Researcher: A methionine flanked by two glycines marks a loop on our target, a PTS EIIB type-2 domain-containing protein from Gammaproteobacteria. The target sequence is: MMKGLIVCRTGMGSSLMLKIKAQKIIDKHGWDIELEHDVLSGLATWQGIDFVLTMRDLTDEIEAAGFKAIGITDLMNSEEMETALISVIQGN

The starting design, a 78-residue minibinder, is: SEAEEIYKALEKRKDEIKKKFPNMSEEEIEEMIKDFVIIAEFVSKGEVTWEDIKNASEGYSEPKKAFLNFMIKLMEEQ

Modelled complex:
């Protein structure tokens, strides 16, 4: 089982959309991925996170904190998110 | 854009929002409206339903859920 953390600045709009779209892709593929959610300021408290799913403008800060970051540029682009999650599953 | 139209509609109702949530600053309300507009645009385009949004927010704090539900109610009244 992999554990993903969804991160955004306010913890409402984009995080909800990231969570919903990612969960639908996970369910479609039957992947064993658990999704958690937090704001950027809470990132340092997390342990056991395999990847962070976020909007691309946050990826540099998340990588600087030592986490593997997946940055989404267009929430309307479900193919972008699916490709990124496949890459995570394949160990990339 | 559709996001701009939704934002403008909600801005017209800002006094109702402030009255409902008197402990939120005007700046906090503005930020939360902008964030909510992201969700509302996706619903308007048929990408998700309001039920999907409510289900995804189950882990949120009670103040966040209260704000989200009130904003959904305003959208449904249009």
């Amino acid at each position: 089982m992999m554990k993903g953390l969804i991160v955004c600045r306010t913890g409402m709009g984009s995080s909800l959309m990231l969570k919903i779209k990612a969960q639908k892709i996970i369910d479609k593929h039957g992947w064993d991925i658990e999704l958690e959610h937090d704001v950027l300021s809470g990132l340092a408290t997390w342990q056991g996170i395999d990847f962070v799913l976020t909007m691309r403008d946050l990826t540099d800060e998340i990588e600087a904190a030592g986490f593997k970051a997946i940055g989404i540029t267009d929430l309307m682009n479900s193919e972008e998110m699916e490709t990124a999650l496949i890459s995570v599953i394949q160990g990339n | 854009s559709e996001a701009e139209e939704i934002y403008k509609a909600l801005e017209k109702r800002k006094d109702e929002i402030k009255k409902k949530f008197p402990n939120m600053s005007e700046e906090e309300i503005e930020e939360m409206i902008k964030d909510f507009v992201i969700i509302a645009e996706f619903v308007s385009k048929g990408e998700v339903t309001w039920e999907d949004i409510k289900n995804a927010s189950e882990g949120y704090s009670e103040p966040k859920k209260a704000f989200l539900n009130f904003m959904i109610k305003l959208m449904e009244e249009q």

Modeller: That methionine is the target's M12, and the binder faces this site mainly with its second and third helices. Every structure and outcome here comes from prediction, with no binding measured. Each round substitutes binder residues and is compared with the baseline, the best design so far.

Researcher: With Y to W at position 60, does the binder still hold onto the target as well as before?

Modeller: Yes, about as well, by prediction. In a binder loop, Y60 hydrogen bonds to the target's S15 and G11 backbone and lies against G11, M12, L16 and H37. Tryptophan keeps only M12 and L16, but other binder residues close in on L16, perhaps compensating. The baseline stays.

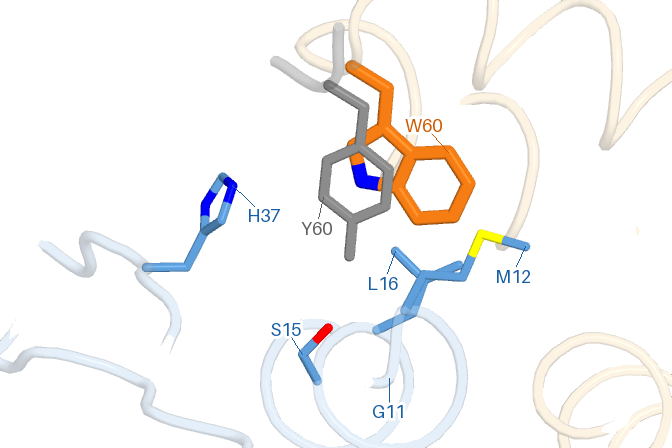
Y to W at position 60, with the old side chain gray, the new one orange, and target G11, M12, S15, L16 and H37 blue. Dashes in these pictures mark polar contacts in a single prediction; a bond that most other predictions lack is treated as absent in the text.

Researcher: Is binding worse or better with F to V at position 42 plus E to R at position 47?

Modeller: Predicted worse, with no reliable placement. The binder's F42, on helix 2, rests on target M17, K21, L75 and M76, while E47, in the following loop, forms a salt bridge with K21. Valine may underfill that patch and arginine may repel the lysine, but their effects cannot be separated.

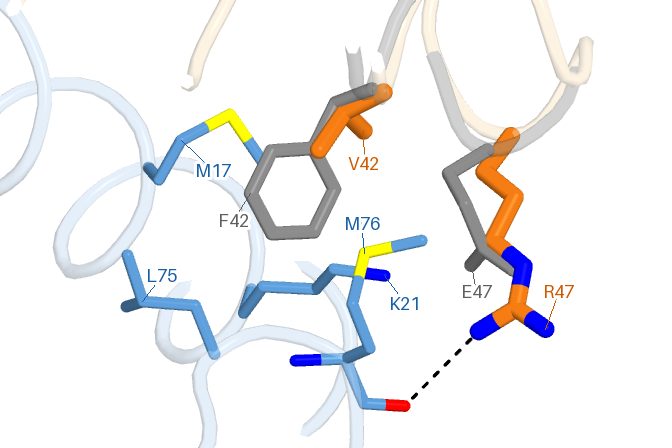
F to V at position 42 and E to R at position 47, with target M17, K21, L75 and M76.

Researcher: How would you classify K to Q at position 45: enhancing, neutral or detrimental?

Modeller: Neutral in the model. This helix 2 lysine leans on target M76, which glutamine only grazes, so that contact seems to matter little.

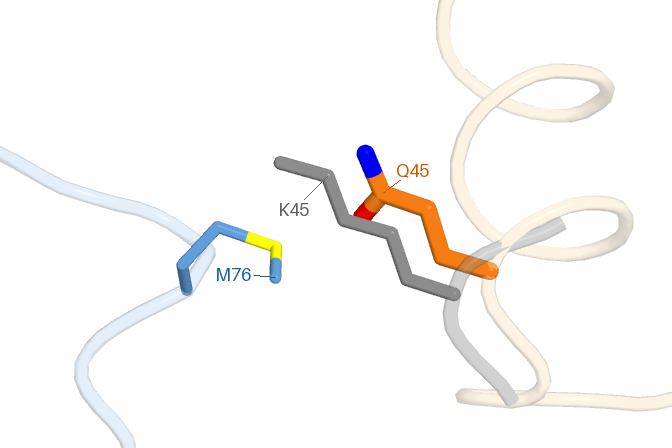
K to Q at position 45, beside target M76.

Researcher: Does the binder hold on as well with Y to M at position 60?

Modeller: Yes, it is expected to. Methionine gives up the tyrosine's hydrogen bonds but still covers target M12 and L16, as tryptophan does. Nonpolar contact apparently suffices here.

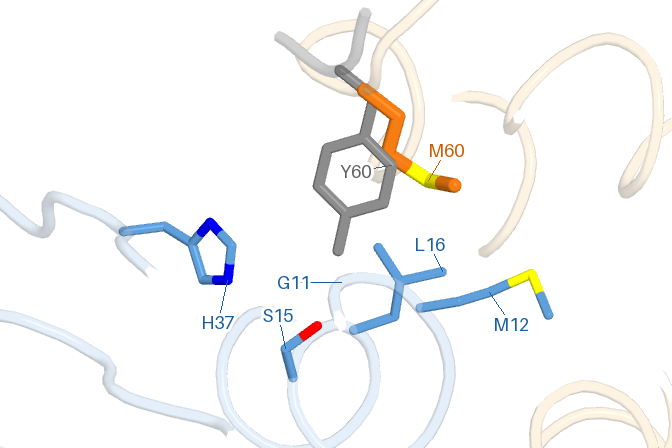
Y to M at position 60, with target G11, M12, S15, L16 and H37.

Researcher: Worse or better with E to M at position 47 and Y to H at position 60?

Modeller: Neither; predicted binding is about unchanged. Methionine trades the salt bridge to target K21 for packing on M76. Histidine keeps the bond to the target's G11 backbone, adds one to H37 and still touches L16, though it loses M12 and S15.

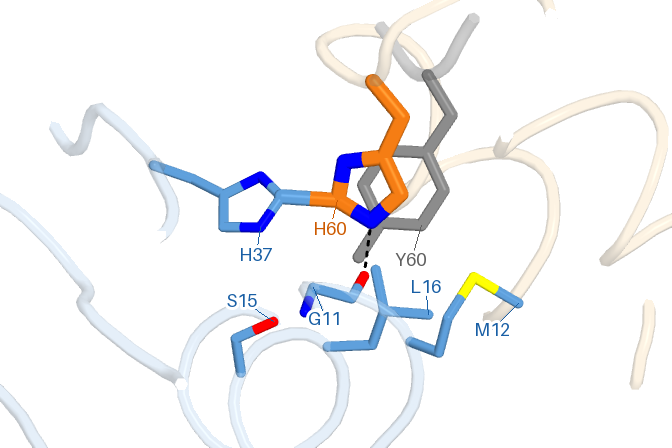
Y to H at position 60, with target G11, M12, S15, L16 and H37.

Researcher: What is the verdict on E to L at position 47 alone?

Modeller: Computed as neutral. Leucine also settles on target M76, and the binder's F42 loses touch with K21. The salt bridge looks replaceable by nonpolar contact.

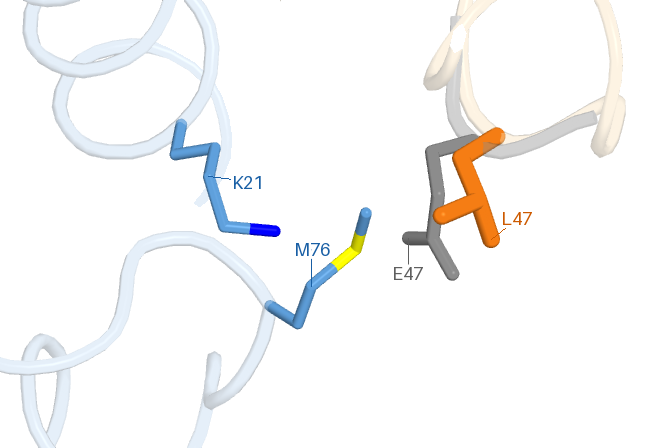
E to L at position 47, with target K21 and M76.

Researcher: Does the grip hold with I to D at position 39 and F to M at position 42?

Modeller: No, it is predicted to weaken, and the pose is uncertain. The binder's I39, on helix 2, covers target M12 and G13. Burying a charge there could be costly, as could losing the ring at 42; either may be responsible.

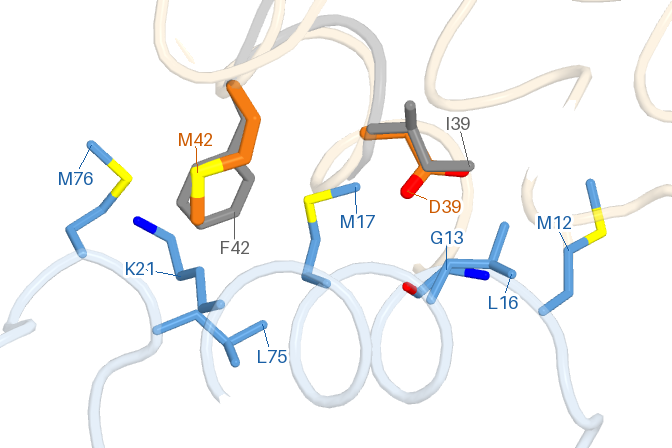
I to D at position 39 and F to M at position 42, with target M12, G13, L16, M17, K21, L75 and M76.

Researcher: Is binding worse or better with I to F at position 39?

Modeller: Neither, in the prediction. The ring keeps target G13 and reaches L16 and M17 instead of M12. Elsewhere the binder gains packing but loses hydrogen bonds to T10 and K19, so the larger group seems to fit without net benefit.

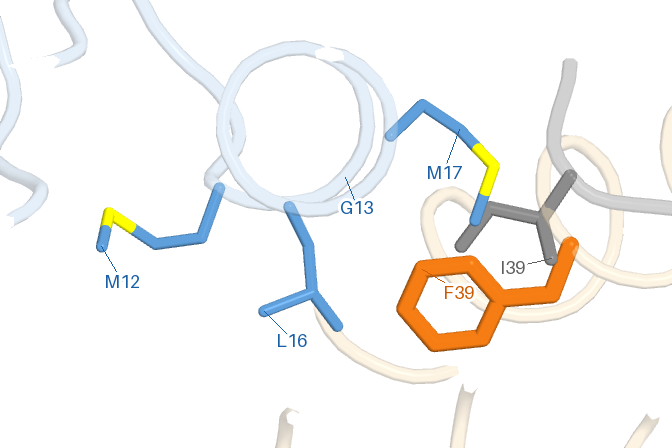
I to F at position 39, with target M12, G13, L16 and M17.

Researcher: How do you class D to V at position 35 with D to T at position 52?

Modeller: Detrimental by prediction, with no trustworthy pose. On helix 2, D35 hydrogen bonds to the target's T10 and G13 backbone; on helix 3, D52 pairs with target K24. Both charges vanish together, so the cost of each is unknown. The starting design remains the baseline.

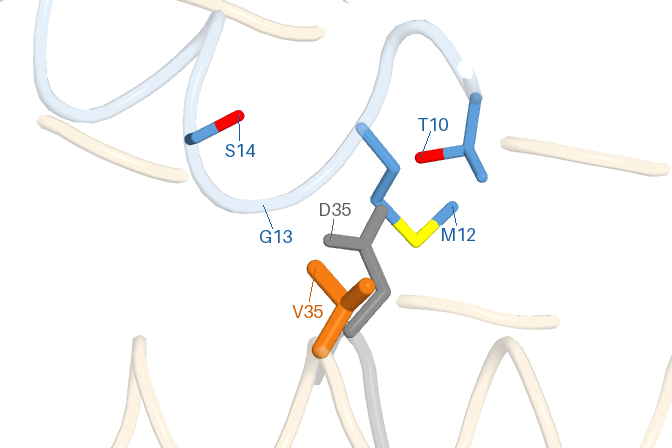
D to V at position 35, laid onto the baseline pose, with target T10, M12, G13 and S14.

Researcher: With E to Q at position 47 and G to S at position 59, does it hold on as well?

Modeller: Yes, and the model says even better. Glutamine replaces the salt bridge with a hydrogen bond to target K21 and lies against K21 and M76. On helix 3, where glycine has no lasting contact, serine hydrogen bonds to target K19 and H37. Binder V48 and D52 also reach I20, though some contacts with the target's M12 loop go. Neither substitution can take sole credit, and both enter the new baseline.

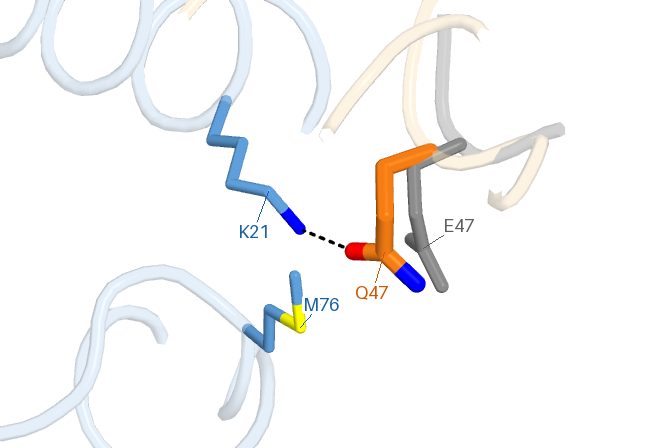
E to Q at position 47, with target K21 and M76.

Researcher: Worse or better with K to G at position 64?

Modeller: Far worse, as modelled, and the binder cannot be placed with confidence. This lysine only brushes target T10, M12 and V39, so contacts hardly explain the drop. Glycine may destabilize helix 4, where it sits.

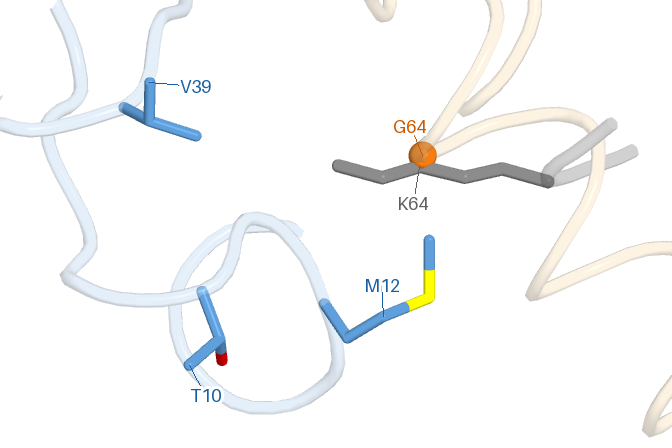
K to G at position 64, with target T10, M12 and V39.

Researcher: Classify Q to N at position 47 together with A to P at position 56.

Modeller: Strongly detrimental in the prediction, leaving the pose in doubt. The shorter asparagine may not reach target K21 and M76. On helix 3, A56 touches target I20 and bonds to K19 through its backbone, which proline could distort. Either or both may be at fault.

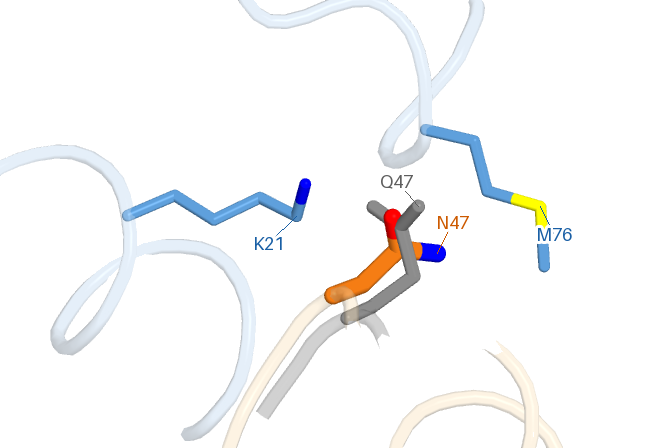
Q to N at position 47, laid onto the baseline pose, with target K21 and M76.

Researcher: Does it hold on as well with S to G at position 57?

Modeller: No, less well by prediction. Both residues just skim target L16, but binder V48 and D52 lose I20 while helix 2 picks up contacts with T10 and M12. A more flexible helix 3 might explain that shift.

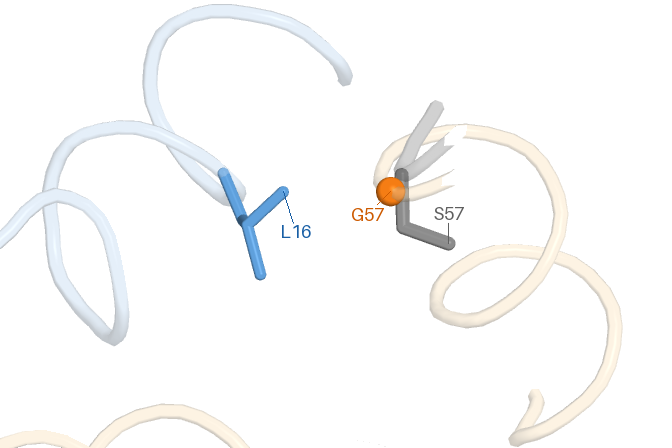
S to G at position 57, beside target L16.

Researcher: Is it worse or better with E to D at position 31 and F to Y at position 42?

Modeller: Predicted far worse, without a dependable pose. On helix 2, E31 hydrogen bonds to target T10, which aspartate may be too short to reach. Tyrosine would bring a hydroxyl to the largely nonpolar patch around target M17, L75 and M76. Again the causes are entangled.

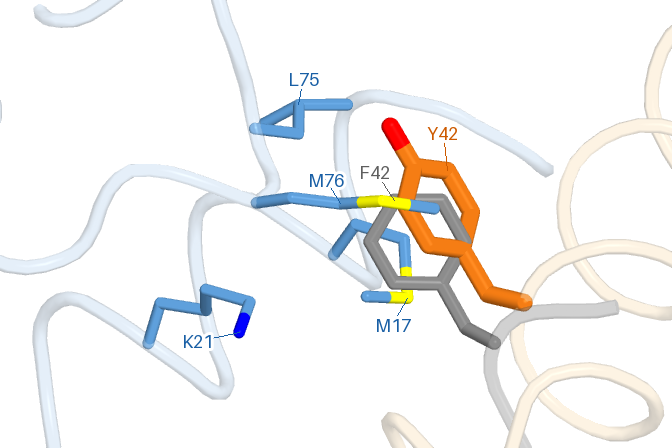
F to Y at position 42, with target M17, K21, L75 and M76.

Researcher: Which class fits I to Q at position 39?

Modeller: Detrimental, the model says. Isoleucine now touches target G13 and M17; glutamine keeps only M17. The binder's S59 and Y60 also lose hydrogen bonds to K19, H37 and S15. Since phenylalanine is tolerated, this position probably needs a hydrophobic side chain.

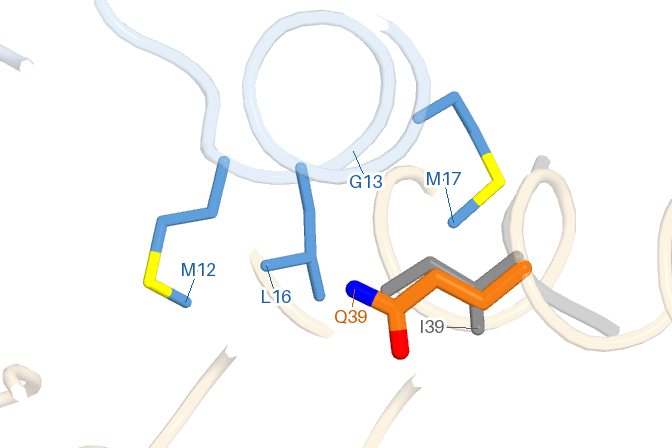
I to Q at position 39, with target M12, G13, L16 and M17.

Researcher: Does the binder hold on as well with I to F at position 38?

Modeller: Yes, and it is predicted to hold far better. From helix 2, isoleucine scarcely reaches target G13, whereas phenylalanine lies across G13, S14 and L75. Glycine has no side chain, which plausibly leaves room for a flat ring against the backbone. Binder A56 and Y60 also gain packing on K19 and S15. This becomes the baseline.

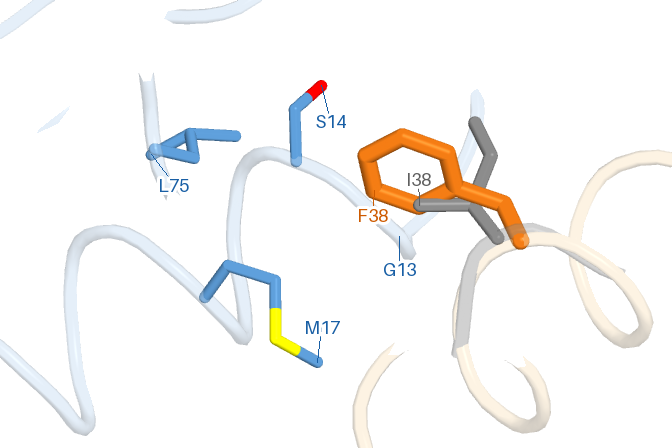
I to F at position 38, with target G13, S14, M17 and L75.

Researcher: Worse or better with E to L at position 11?

Modeller: Neither; computed binding barely moves. This position is on the binder's helix 1, and neither side chain engages the target.

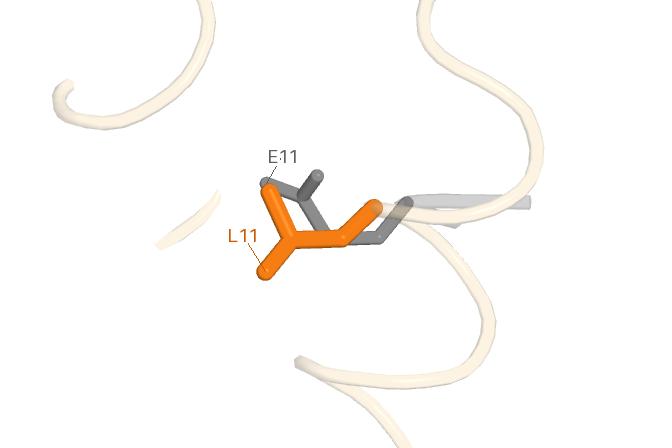
E to L at position 11, with no target residue close enough to draw.

Researcher: How would you class K to R at position 18 plus E to L at position 41?

Modeller: Detrimental, as predicted. These positions, on helices 1 and 2, make no steady target contact before or after. The binder's A56 and Y60 lose their packing on K19 and S15, but the contacts do not reveal why.

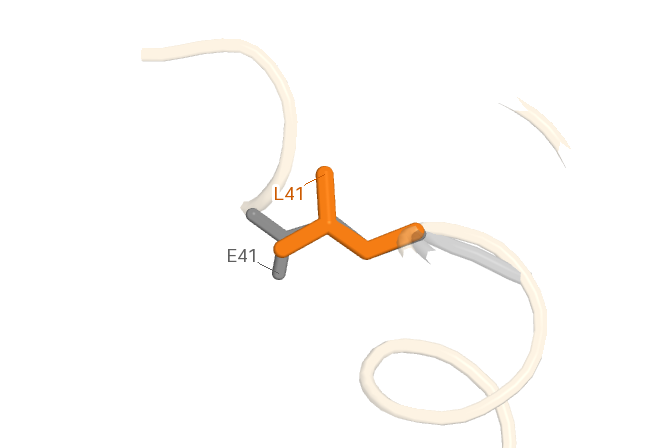
E to L at position 41, with no target residue close enough to draw.

Researcher: Does the grip hold with M to G at position 71?

Modeller: No, it is expected to loosen. Neither residue at this helix 4 position meets the target, yet binder D35 loses its bond to the G13 backbone, and packing on K19 and S15 goes too. Glycine may weaken the fold supporting the interface.

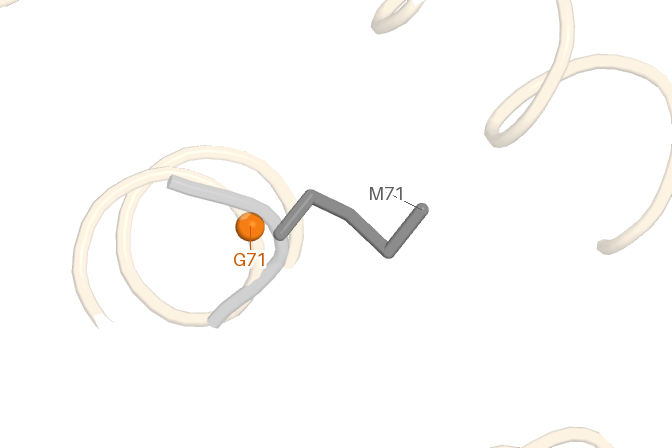
M to G at position 71, with no target residue close enough to draw.

Researcher: Which design comes out best overall?

Modeller: The one carrying I to F at position 38, E to Q at position 47 and G to S at position 59. Its predicted binding is far better than the start's, with a confidently modelled interface. Its sequence is: SEAEEIYKALEKRKDEIKKKFPNMSEEEIEEMIKDFVFIAEFVSKGQVTWEDIKNASESYSEPKKAFLNFMIKLMEEQ

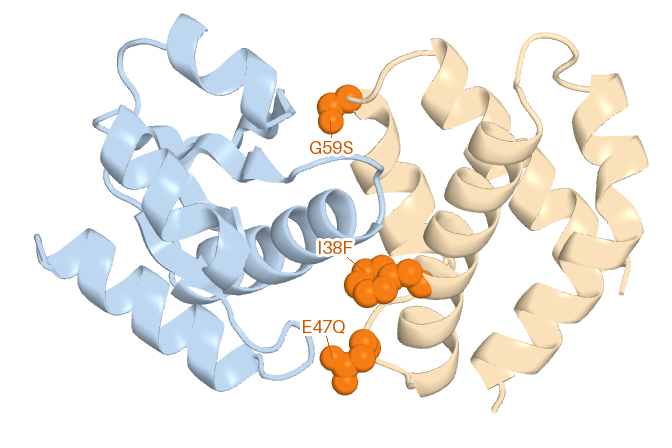
The final complex, with the target pale blue, the binder pale orange and the substituted side chains as orange spheres.

Researcher: What does this target want from a binder?

Modeller: The predictions favor a hydrophobic face on helix 2: an aromatic ring at 38 over target G13, S14 and L75, a nonpolar residue at 39, and phenylalanine at 42 against M17, L75 and M76, although 42 never changes alone.

Around that face, they favor the polar set of binder D35 at the target's M12 and G13 backbone, Q47 at K21, D52 at K24, and S59 at K19 and H37, whose individual contributions remain unresolved. Binder V48, I53 and A56 cover target I20, and position 60 accepts various sizeable side chains against L16.

They argue against polar residues at 39 and glycine at helical positions 57, 64 and 71, even where direct contact is slight or absent. Proline at 56 and arginine at 47 are also suspect, though each appears only in a pair.